Antibody substitutions against an Aquimarina lipoyl-binding domain-containing protein

A tyrosine that offered both its ring and its backbone to an antibody marked the site on the target, a lipoyl-binding domain-containing protein from Aquimarina. All structures here were computed, and the binding outcomes were calculated from their interfaces rather than measured.

Target sequence: METQEEKIMKELIKMPSAMEEPMRIGDICHLRNSKVKKGDIIIIIESENYYMEIEAPINGLIQYNVEKNQLVMTGDLLCTIDKEQDIRI

Starting antibody Fv: VH: EVKLVESGGGLVQPGGSLRLSCATSGFTFSDYKMAWVRQPPGKALEWLAFIRDKANGETTDYSASVKGRFTISRDNSQSILYLQMNTLRAEDSATYYCARPKRTANALEYWGQGTLVTVSA VL: QVLMTQTPLSLPVSLGDQASISCRSSQSSDNSKMKQMLEWYLQKPGQSPKLLIYKVSYRASGVPDRFSGSGSGTDFTLKISRVEAEDLGVYYCFQRAKNQSTFGGGTKLEIK

Predicted starting complex, target first:
Amino acid sequence: METQEEKIMKELIKMPSAMEEPMRIGDICHLRNSKVKKGDIIIIIESENYYMEIEAPINGLIQYNVEKNQLVMTGDLLCTIDKEQDIRI
Amino acid sequence: EVKLVESGGGLVQPGGSLRLSCATSGFTFSDYKMAWVRQPPGKALEWLAFIRDKANGETTDYSASVKGRFTISRDNSQSILYLQMNTLRAEDSATYYCARPKRTANALEYWGQGTLVTVSA
Amino acid sequence: QVLMTQTPLSLPVSLGDQASISCRSSQSSDNSKMKQMLEWYLQKPGQSPKLLIYKVSYRASGVPDRFSGSGSGTDFTLKISRVEAEDLGVYYCFQRAKNQSTFGGGTKLEIK
Repeated sequence: METQEEKIMKELIKMPSAMEEPMRIGDICHLRNSKVKKGDIIIIIESENYYMEIEAPINGLIQYNVEKNQLVMTGDLLCTIDKEQDIRI
Repeated sequence: EVKLVESGGGLVQPGGSLRLSCATSGFTFSDYKMAWVRQPPGKALEWLAFIRDKANGETTDYSASVKGRFTISRDNSQSILYLQMNTLRAEDSATYYCARPKRTANALEYWGQGTLVTVSA
Repeated sequence: QVLMTQTPLSLPVSLGDQASISCRSSQSSDNSKMKQMLEWYLQKPGQSPKLLIYKVSYRASGVPDRFSGSGSGTDFTLKISRVEAEDLGVYYCFQRAKNQSTFGGGTKLEIK
């Protein structure tokens, strides 16, 4: 079960439609639980003939749900971004 | 150390056949896709054929220039790649390279030294 | 059939010059999310080809940072910021397509 608070605070980044499937995670571009900015390339996904550069749609703290070399298909959850979480310690 | 060593080249008459071998070492051969590329003397590189790794069913792709005449195959137990060339023509004269792609990006990361095939009457 | 056109066919330079080599594909399979693989290889005299760049702009292991790749769609460029003697040879672009992979015709980088 999902709560309304989780939906509001998190952006879910899912694998887009691809011309070749399955594809494979080529690069995890940032450290886990680190801050990213809108437009940053956050995941590179590869197939035999193509690659994708997945961009962060918002600023926030990134949490990856995949790892390098993992096979992925359209609709798979790749990562979440917690919108502008407090990163101050 | 990754090594790729082609052999089996030589002089052959038009219409003849030849089988090239690529002996490999320094990696788990069955995990990698493999390719053949040729280069006629003084001319550009030409991709010929591709064979997938064991996990992807060892399926093959061919360029139009050799499809139906050439067969790429692999022996995973001996770590050898093959190219069977039939119905050879003068335009098949070239140095033939085997190459090992990167596992994820398919870029041709390692190349052998090549073996020369000359098709001449 | 994908055709790859390289220009120039011959590029005479002095050592230390900047060099730029173009590669044009006859078709593009790119969309907003999917980009087609594009690679650059160098073949030095008497040697086998070596991978320089893959995924348009990613340098292979051990390739100096004076080499850079760029481009999208049908138009791609390899740049060498300061040509050294070890950089001389023939450069090939390479594009994998679903049914066929194609090398460009080559660009010979040579001393003036």

Numbering runs sequentially along each chain, and antibody residues are marked heavy or light. The tyrosine, target Y51, paired its backbone with light K35, while light M37 paired with target N49. Light M34 lay against a hydrophobic patch formed by target A18, M19, M23, Y50 and M52. Heavy K33 and R52 formed salt bridges with target E48. This design was the first incumbent, the best so far.

Trial 1. The binder bearing K to N at light position 33 and Q to P at light position 36 was predicted to outperform the incumbent. In CDR-L1, light N33 kept its contact with target P16 and added a hydrogen bond to the target S17 backbone, plausibly suiting a short amide. Light P36 gave up most packing on target Y50, which gained a hydrogen bond from light Q27. Both substitutions were carried forward.

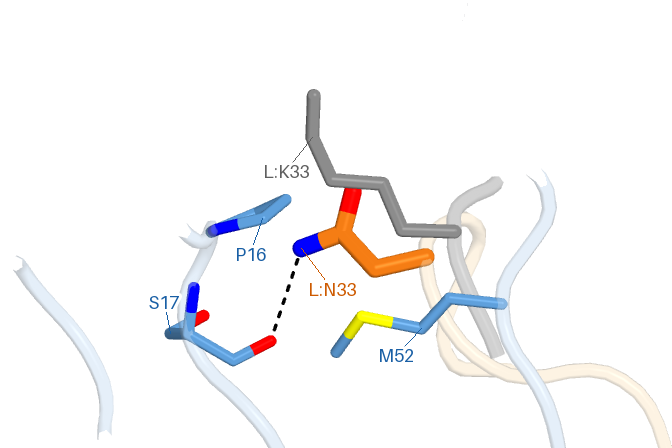
Light K to N at position 33, with the old side chain gray, the new one orange, and target P16, S17 and M52 blue. Dashes in these pictures mark polar contacts in a single prediction; only those that persist from model to model count as bonds in the text.

Trial 2. For R to D at heavy position 52, N to Y at light position 33 and A to M at light position 97, predicted binding went down. Heavy D52 put a negative charge beside target E48 in place of a salt bridge, and light Y33 lost the bond to target S17. These changes probably outweighed gains that included light M97 packing on target N49.

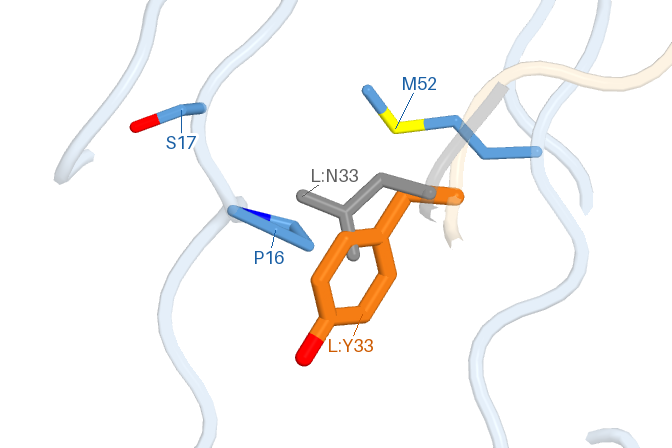
Light N to Y at position 33, with target P16, S17 and M52.

Trial 3. On V to F at light position 56 and R to K at light position 96, the computed call was worse. Light F56 packed against target Y51, but light K55 lost its backbone hydrogen bond there, perhaps displaced by the bulky ring. Light K96 also lacked the arginine's bond to the target E48 backbone.

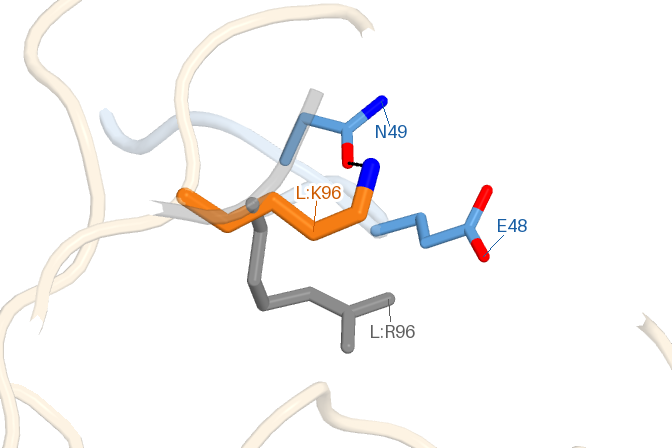
Light R to K at position 96, with target E48 and N49.

Trial 4. According to the model, T to S at heavy position 104, A to G at heavy position 105 and V to I at light position 56 likely enhanced binding. In CDR-H3, heavy S104 kept the hydrogen bond to target E46, and heavy G105 paired backbones with target S47, perhaps through glycine's flexibility. Light I56 packed on target Y51, which valine had only grazed, and light R96 gained a salt bridge to target E48. This became the incumbent.

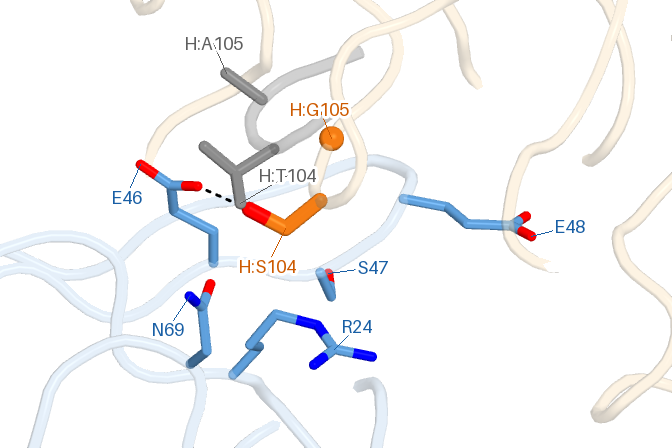
Heavy T to S at position 104 and A to G at position 105, with target R24, E46, S47 and E48.

Trial 5. With K to R at light position 35 and P to V at light position 36, predicted affinity fell. Light R35 reproduced the lysine's contacts with target Y51 and E53, and light V36 added packing on target Y50. The contacts did not explain the decline.

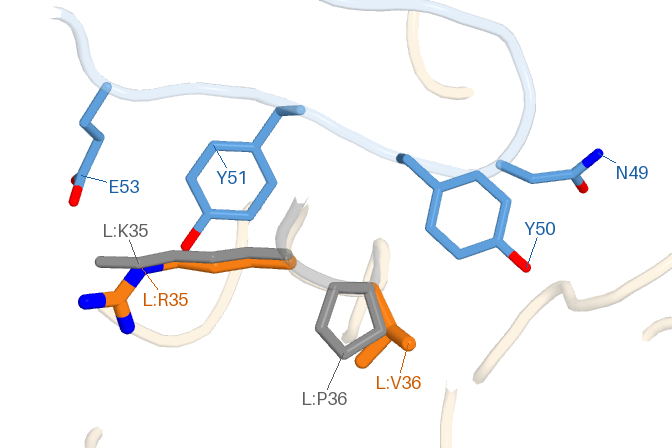
Light K to R at position 35 and P to V at position 36, with target Y50, Y51 and E53.

Trial 6. With P to F at light position 36 and I to N at light position 56 in place, modelled binding was far weaker than the incumbent's. The variant could not be placed reliably, so its contacts were unknown. A large ring may have disrupted CDR-L1, or asparagine may have poorly replaced isoleucine against target Y51.

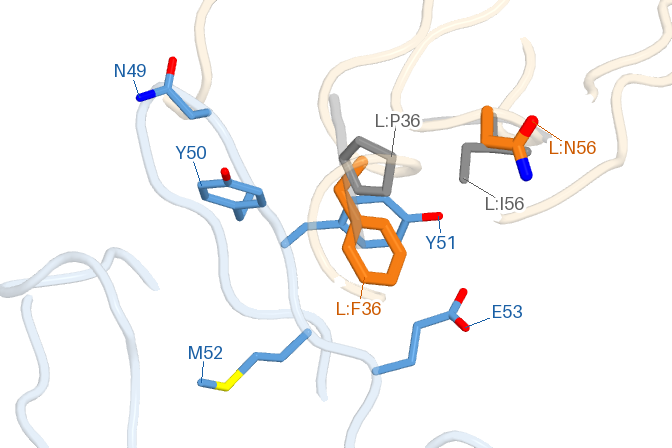
Light P to F at position 36 and I to N at position 56, laid onto the incumbent's pose beside target N49, Y50 and Y51.

Trial 7. The binder bearing R to Q at heavy position 103, K to V at light position 55 and R to Q at light position 96 was predicted to underperform the incumbent by a wide margin. Light V55 lost the salt bridge to target E46, and light Q96 the one to target E48. Withdrawing so much positive charge from an acidic surface probably cost more than heavy Q103 gained by bonding to target N69.

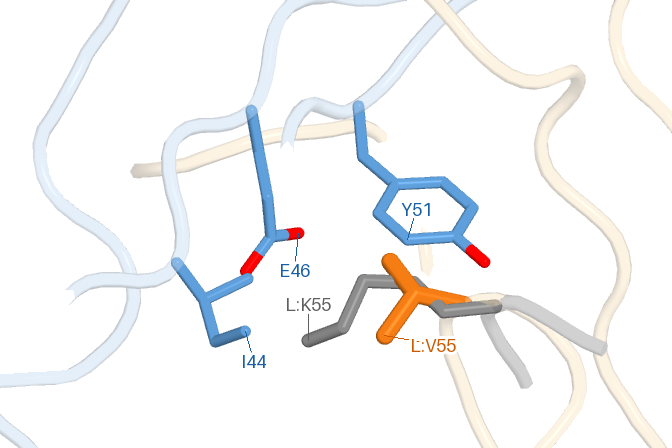
Light K to V at position 55, with target I44, E46 and Y51.

Trial 8. For S to V at light position 29 and S to P at light position 32, predicted binding went up. Light V29 laid a nonpolar side chain on target Y50, which serine had hardly reached. Light P32, like its predecessor, made no lasting contact, but may have stiffened the loop, since light N31 and N33 gained hydrogen bonds to target S17. Both substitutions were kept.

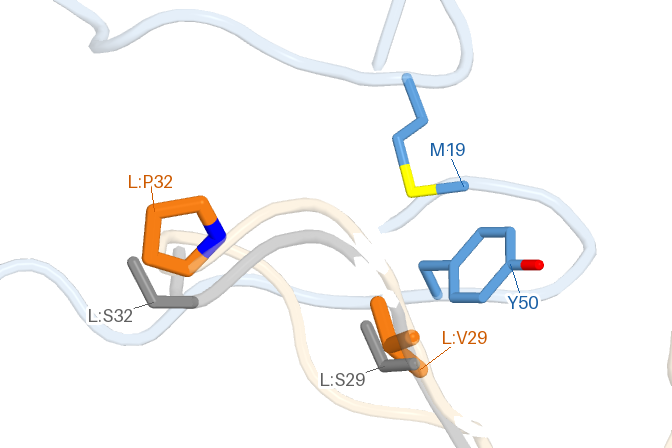
Light S to V at position 29 and S to P at position 32, with target M19 and Y50.

Trial 9. On S to R at heavy position 104 and N to I at light position 31, the computed call was worse. Heavy R104 bonded to target N69 instead of E46 and sat near target R24, where repulsion was plausible. Light I31 still touched target M19 but had no amide to bond with target S17.

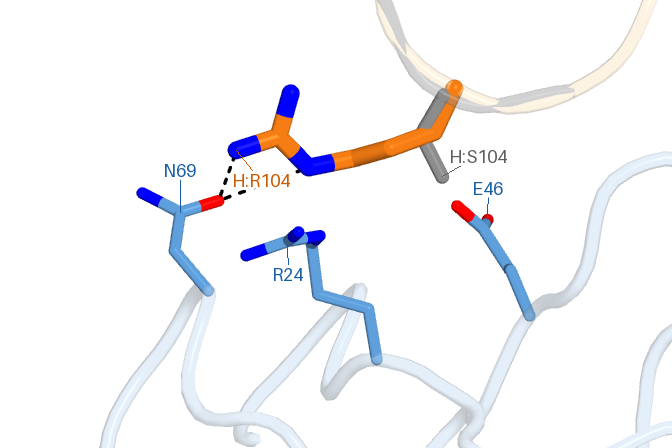
Heavy S to R at position 104, with target R24, E46 and N69.

Trial 10. According to the model, A to G at heavy position 107 and R to T at light position 96 likely had no effect on binding. Heavy position 107 made no steady contact either way. Light T96 lost the salt bridge to target E48, possibly offset by new hydrogen bonds between light N99 and target N49. The incumbent stayed.

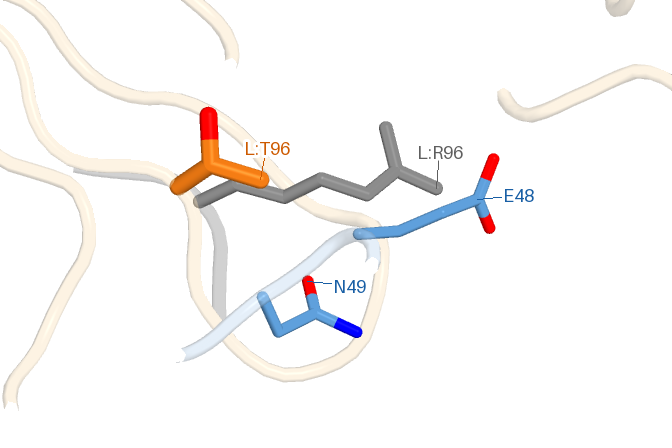
Light R to T at position 96, with target E48 and N49.

Trial 11. With S to T at heavy position 104 and N to T at light position 33, predicted affinity fell. Heavy T104 lost the hydrogen bond to target E46. Light T33 neither packed on target P16 nor bonded to S17, suggesting that threonine lacked the amide's reach.

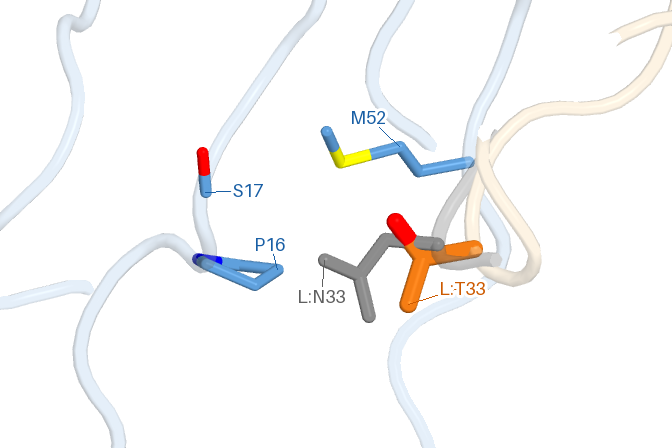
Light N to T at position 33, with target P16, S17 and M52.

Trial 12. With S to T at heavy position 104 and N to G at heavy position 106 in place, modelled binding about matched the incumbent's. Their hydrogen bonds to target E46 and E48 disappeared, but heavy G105 and light R96 supplied others. Neither substitution was kept, though the result hinted that light T33 had been the costlier change in trial 11.

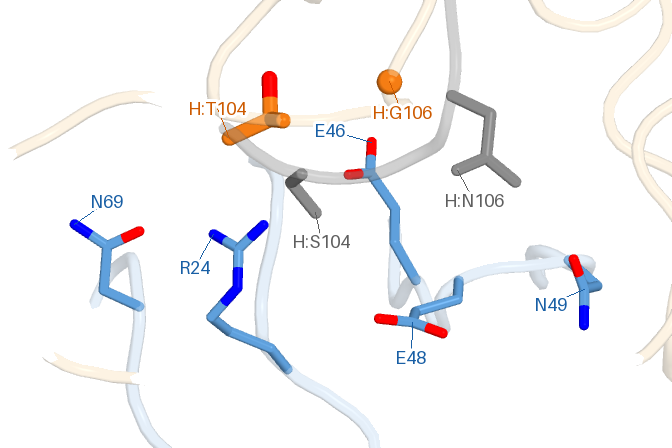
Heavy S to T at position 104 and N to G at position 106, with target R24, E46 and E48.

Trial 13. The binder bearing R to H at heavy position 52 and V to L at light position 29 was predicted to underperform the incumbent. Histidine, usually uncharged, offered target E48 a hydrogen bond instead of a salt bridge. Light L29, though larger than valine, only brushed target Y50. Either loss could have mattered.

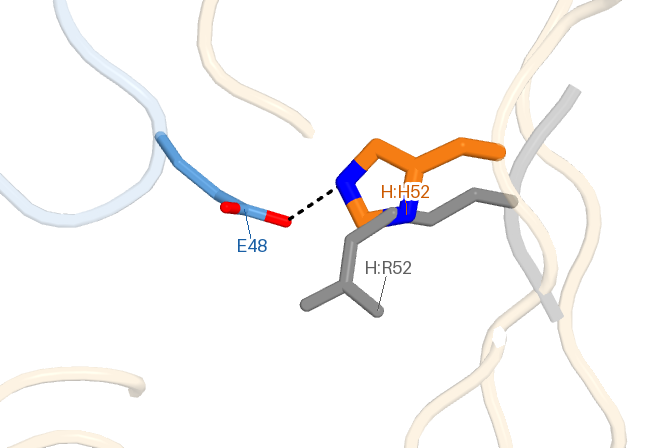
Heavy R to H at position 52, with target E48.

Trial 14. For M to R at light position 34 and Y to L at light position 58, predicted binding went down sharply. Light R34 lost contact with target A18, M23 and M52, probably because a charged group suited that hydrophobic patch poorly. Light L58 gave up both the packing on target I44 and the hydrogen bond to target E53.

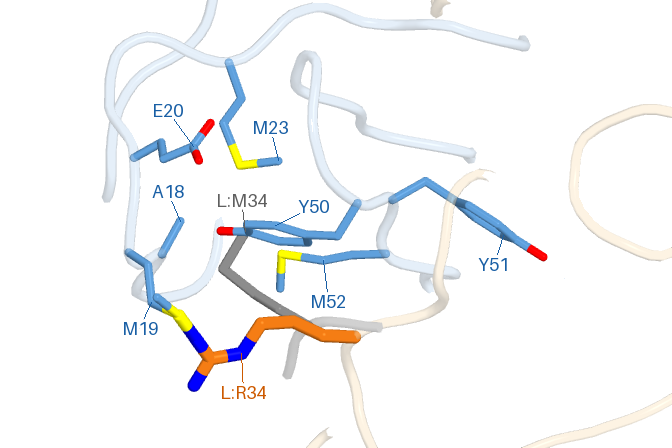
Light M to R at position 34, with target A18, M19, M23, Y50 and M52.

Trial 15. On G to K at heavy position 105 and N to Y at light position 31, the computed call was worse. Heavy K105 found no steady partner where glycine had skimmed target S47, and heavy S104 lost its bond to target E46. Light Y31 packed along target S17 to M19, but it and light N33 lost their bonds to the S17 backbone, perhaps through crowding.

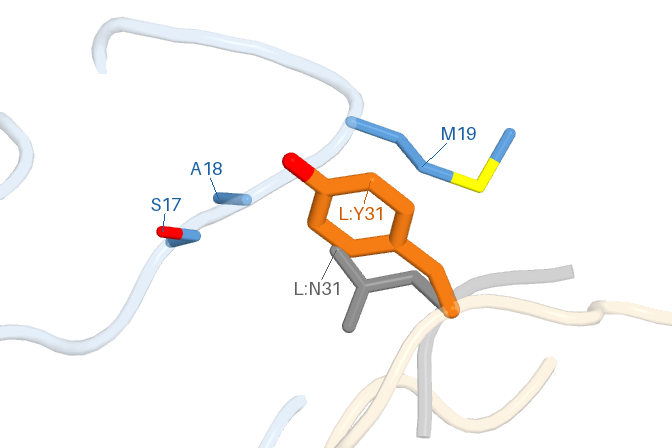
Light N to Y at position 31, with target S17, A18 and M19.

Trial 16. According to the model, G to S at heavy position 105, N to R at light position 31 and Y to F at light position 58 likely diminished binding greatly. Light R31 and N33 no longer bonded to target S17, and light F58 stayed on target I44 but lacked the hydroxyl for target E53. Gains such as a backbone hydrogen bond from heavy S105 to target E46 apparently fell short.

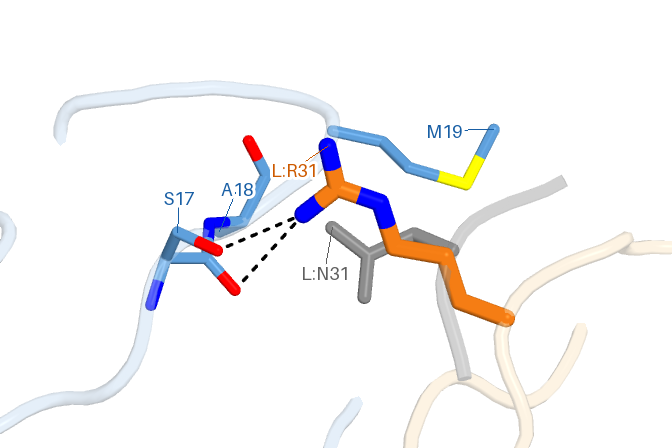
Light N to R at position 31, with target S17, A18 and M19.

Trial 17. With Q to V at light position 27 and R to T at light position 96, predicted affinity stayed about where it was. Light position 27 had no stable contact before or after. Light T96 again gave up the salt bridge to target E48, suggesting that this pairing was dispensable. The incumbent remained.

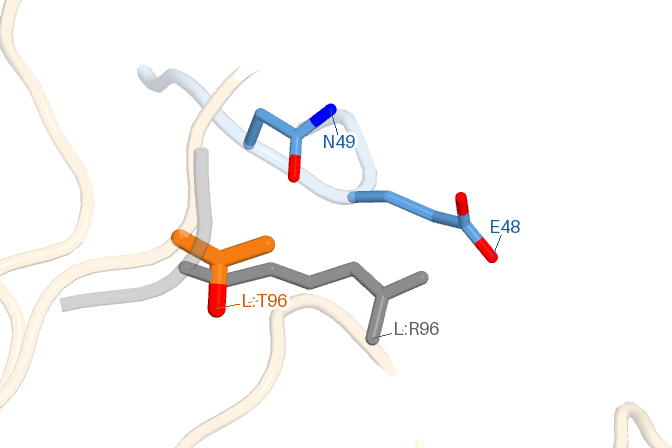
Light R to T at position 96, with target E48 and N49.

The best design came from trial 8 and was predicted to bind far better than the start. It had acquired heavy S104 and G105 and light V29, P32, N33, P36 and I56.

Final sequence: VH: EVKLVESGGGLVQPGGSLRLSCATSGFTFSDYKMAWVRQPPGKALEWLAFIRDKANGETTDYSASVKGRFTISRDNSQSILYLQMNTLRAEDSATYYCARPKRSGNALEYWGQGTLVTVSA VL: QVLMTQTPLSLPVSLGDQASISCRSSQSVDNPNMKPMLEWYLQKPGQSPKLLIYKISYRASGVPDRFSGSGSGTDFTLKISRVEAEDLGVYYCFQRAKNQSTFGGGTKLEIK

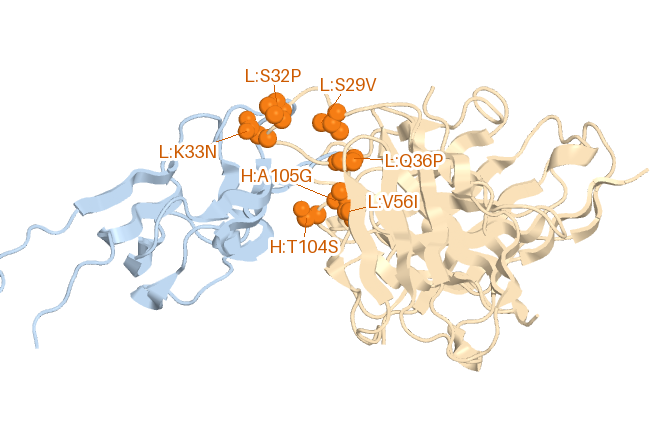
The final complex, with the target pale blue, the binder pale orange, and side chains that differ from the start as orange spheres.

The predictions favored an interface carried mainly by the light chain, although substitutions always came in groups, so individual roles remained inferences. Light K35 and M37 paired with the target backbone. Nonpolar side chains suited light M34 on the hydrophobic patch, light V29 on target Y50 and light I56 on target Y51. Short amides at light 31 and 33 suited target S17, with prolines nearby at light 32 and 36. The target's acidic residues favored positive partners, light K55 for E46 and heavy R52 for E48, along with light K35 and the hydroxyl of light Y58 for E53. Small residues suited heavy 104 and 105.

The predictions disfavored designs that put charge on the hydrophobic patch, placed like charges beside target E48 or R24, replaced the amides facing target S17, or removed several positive charges at once.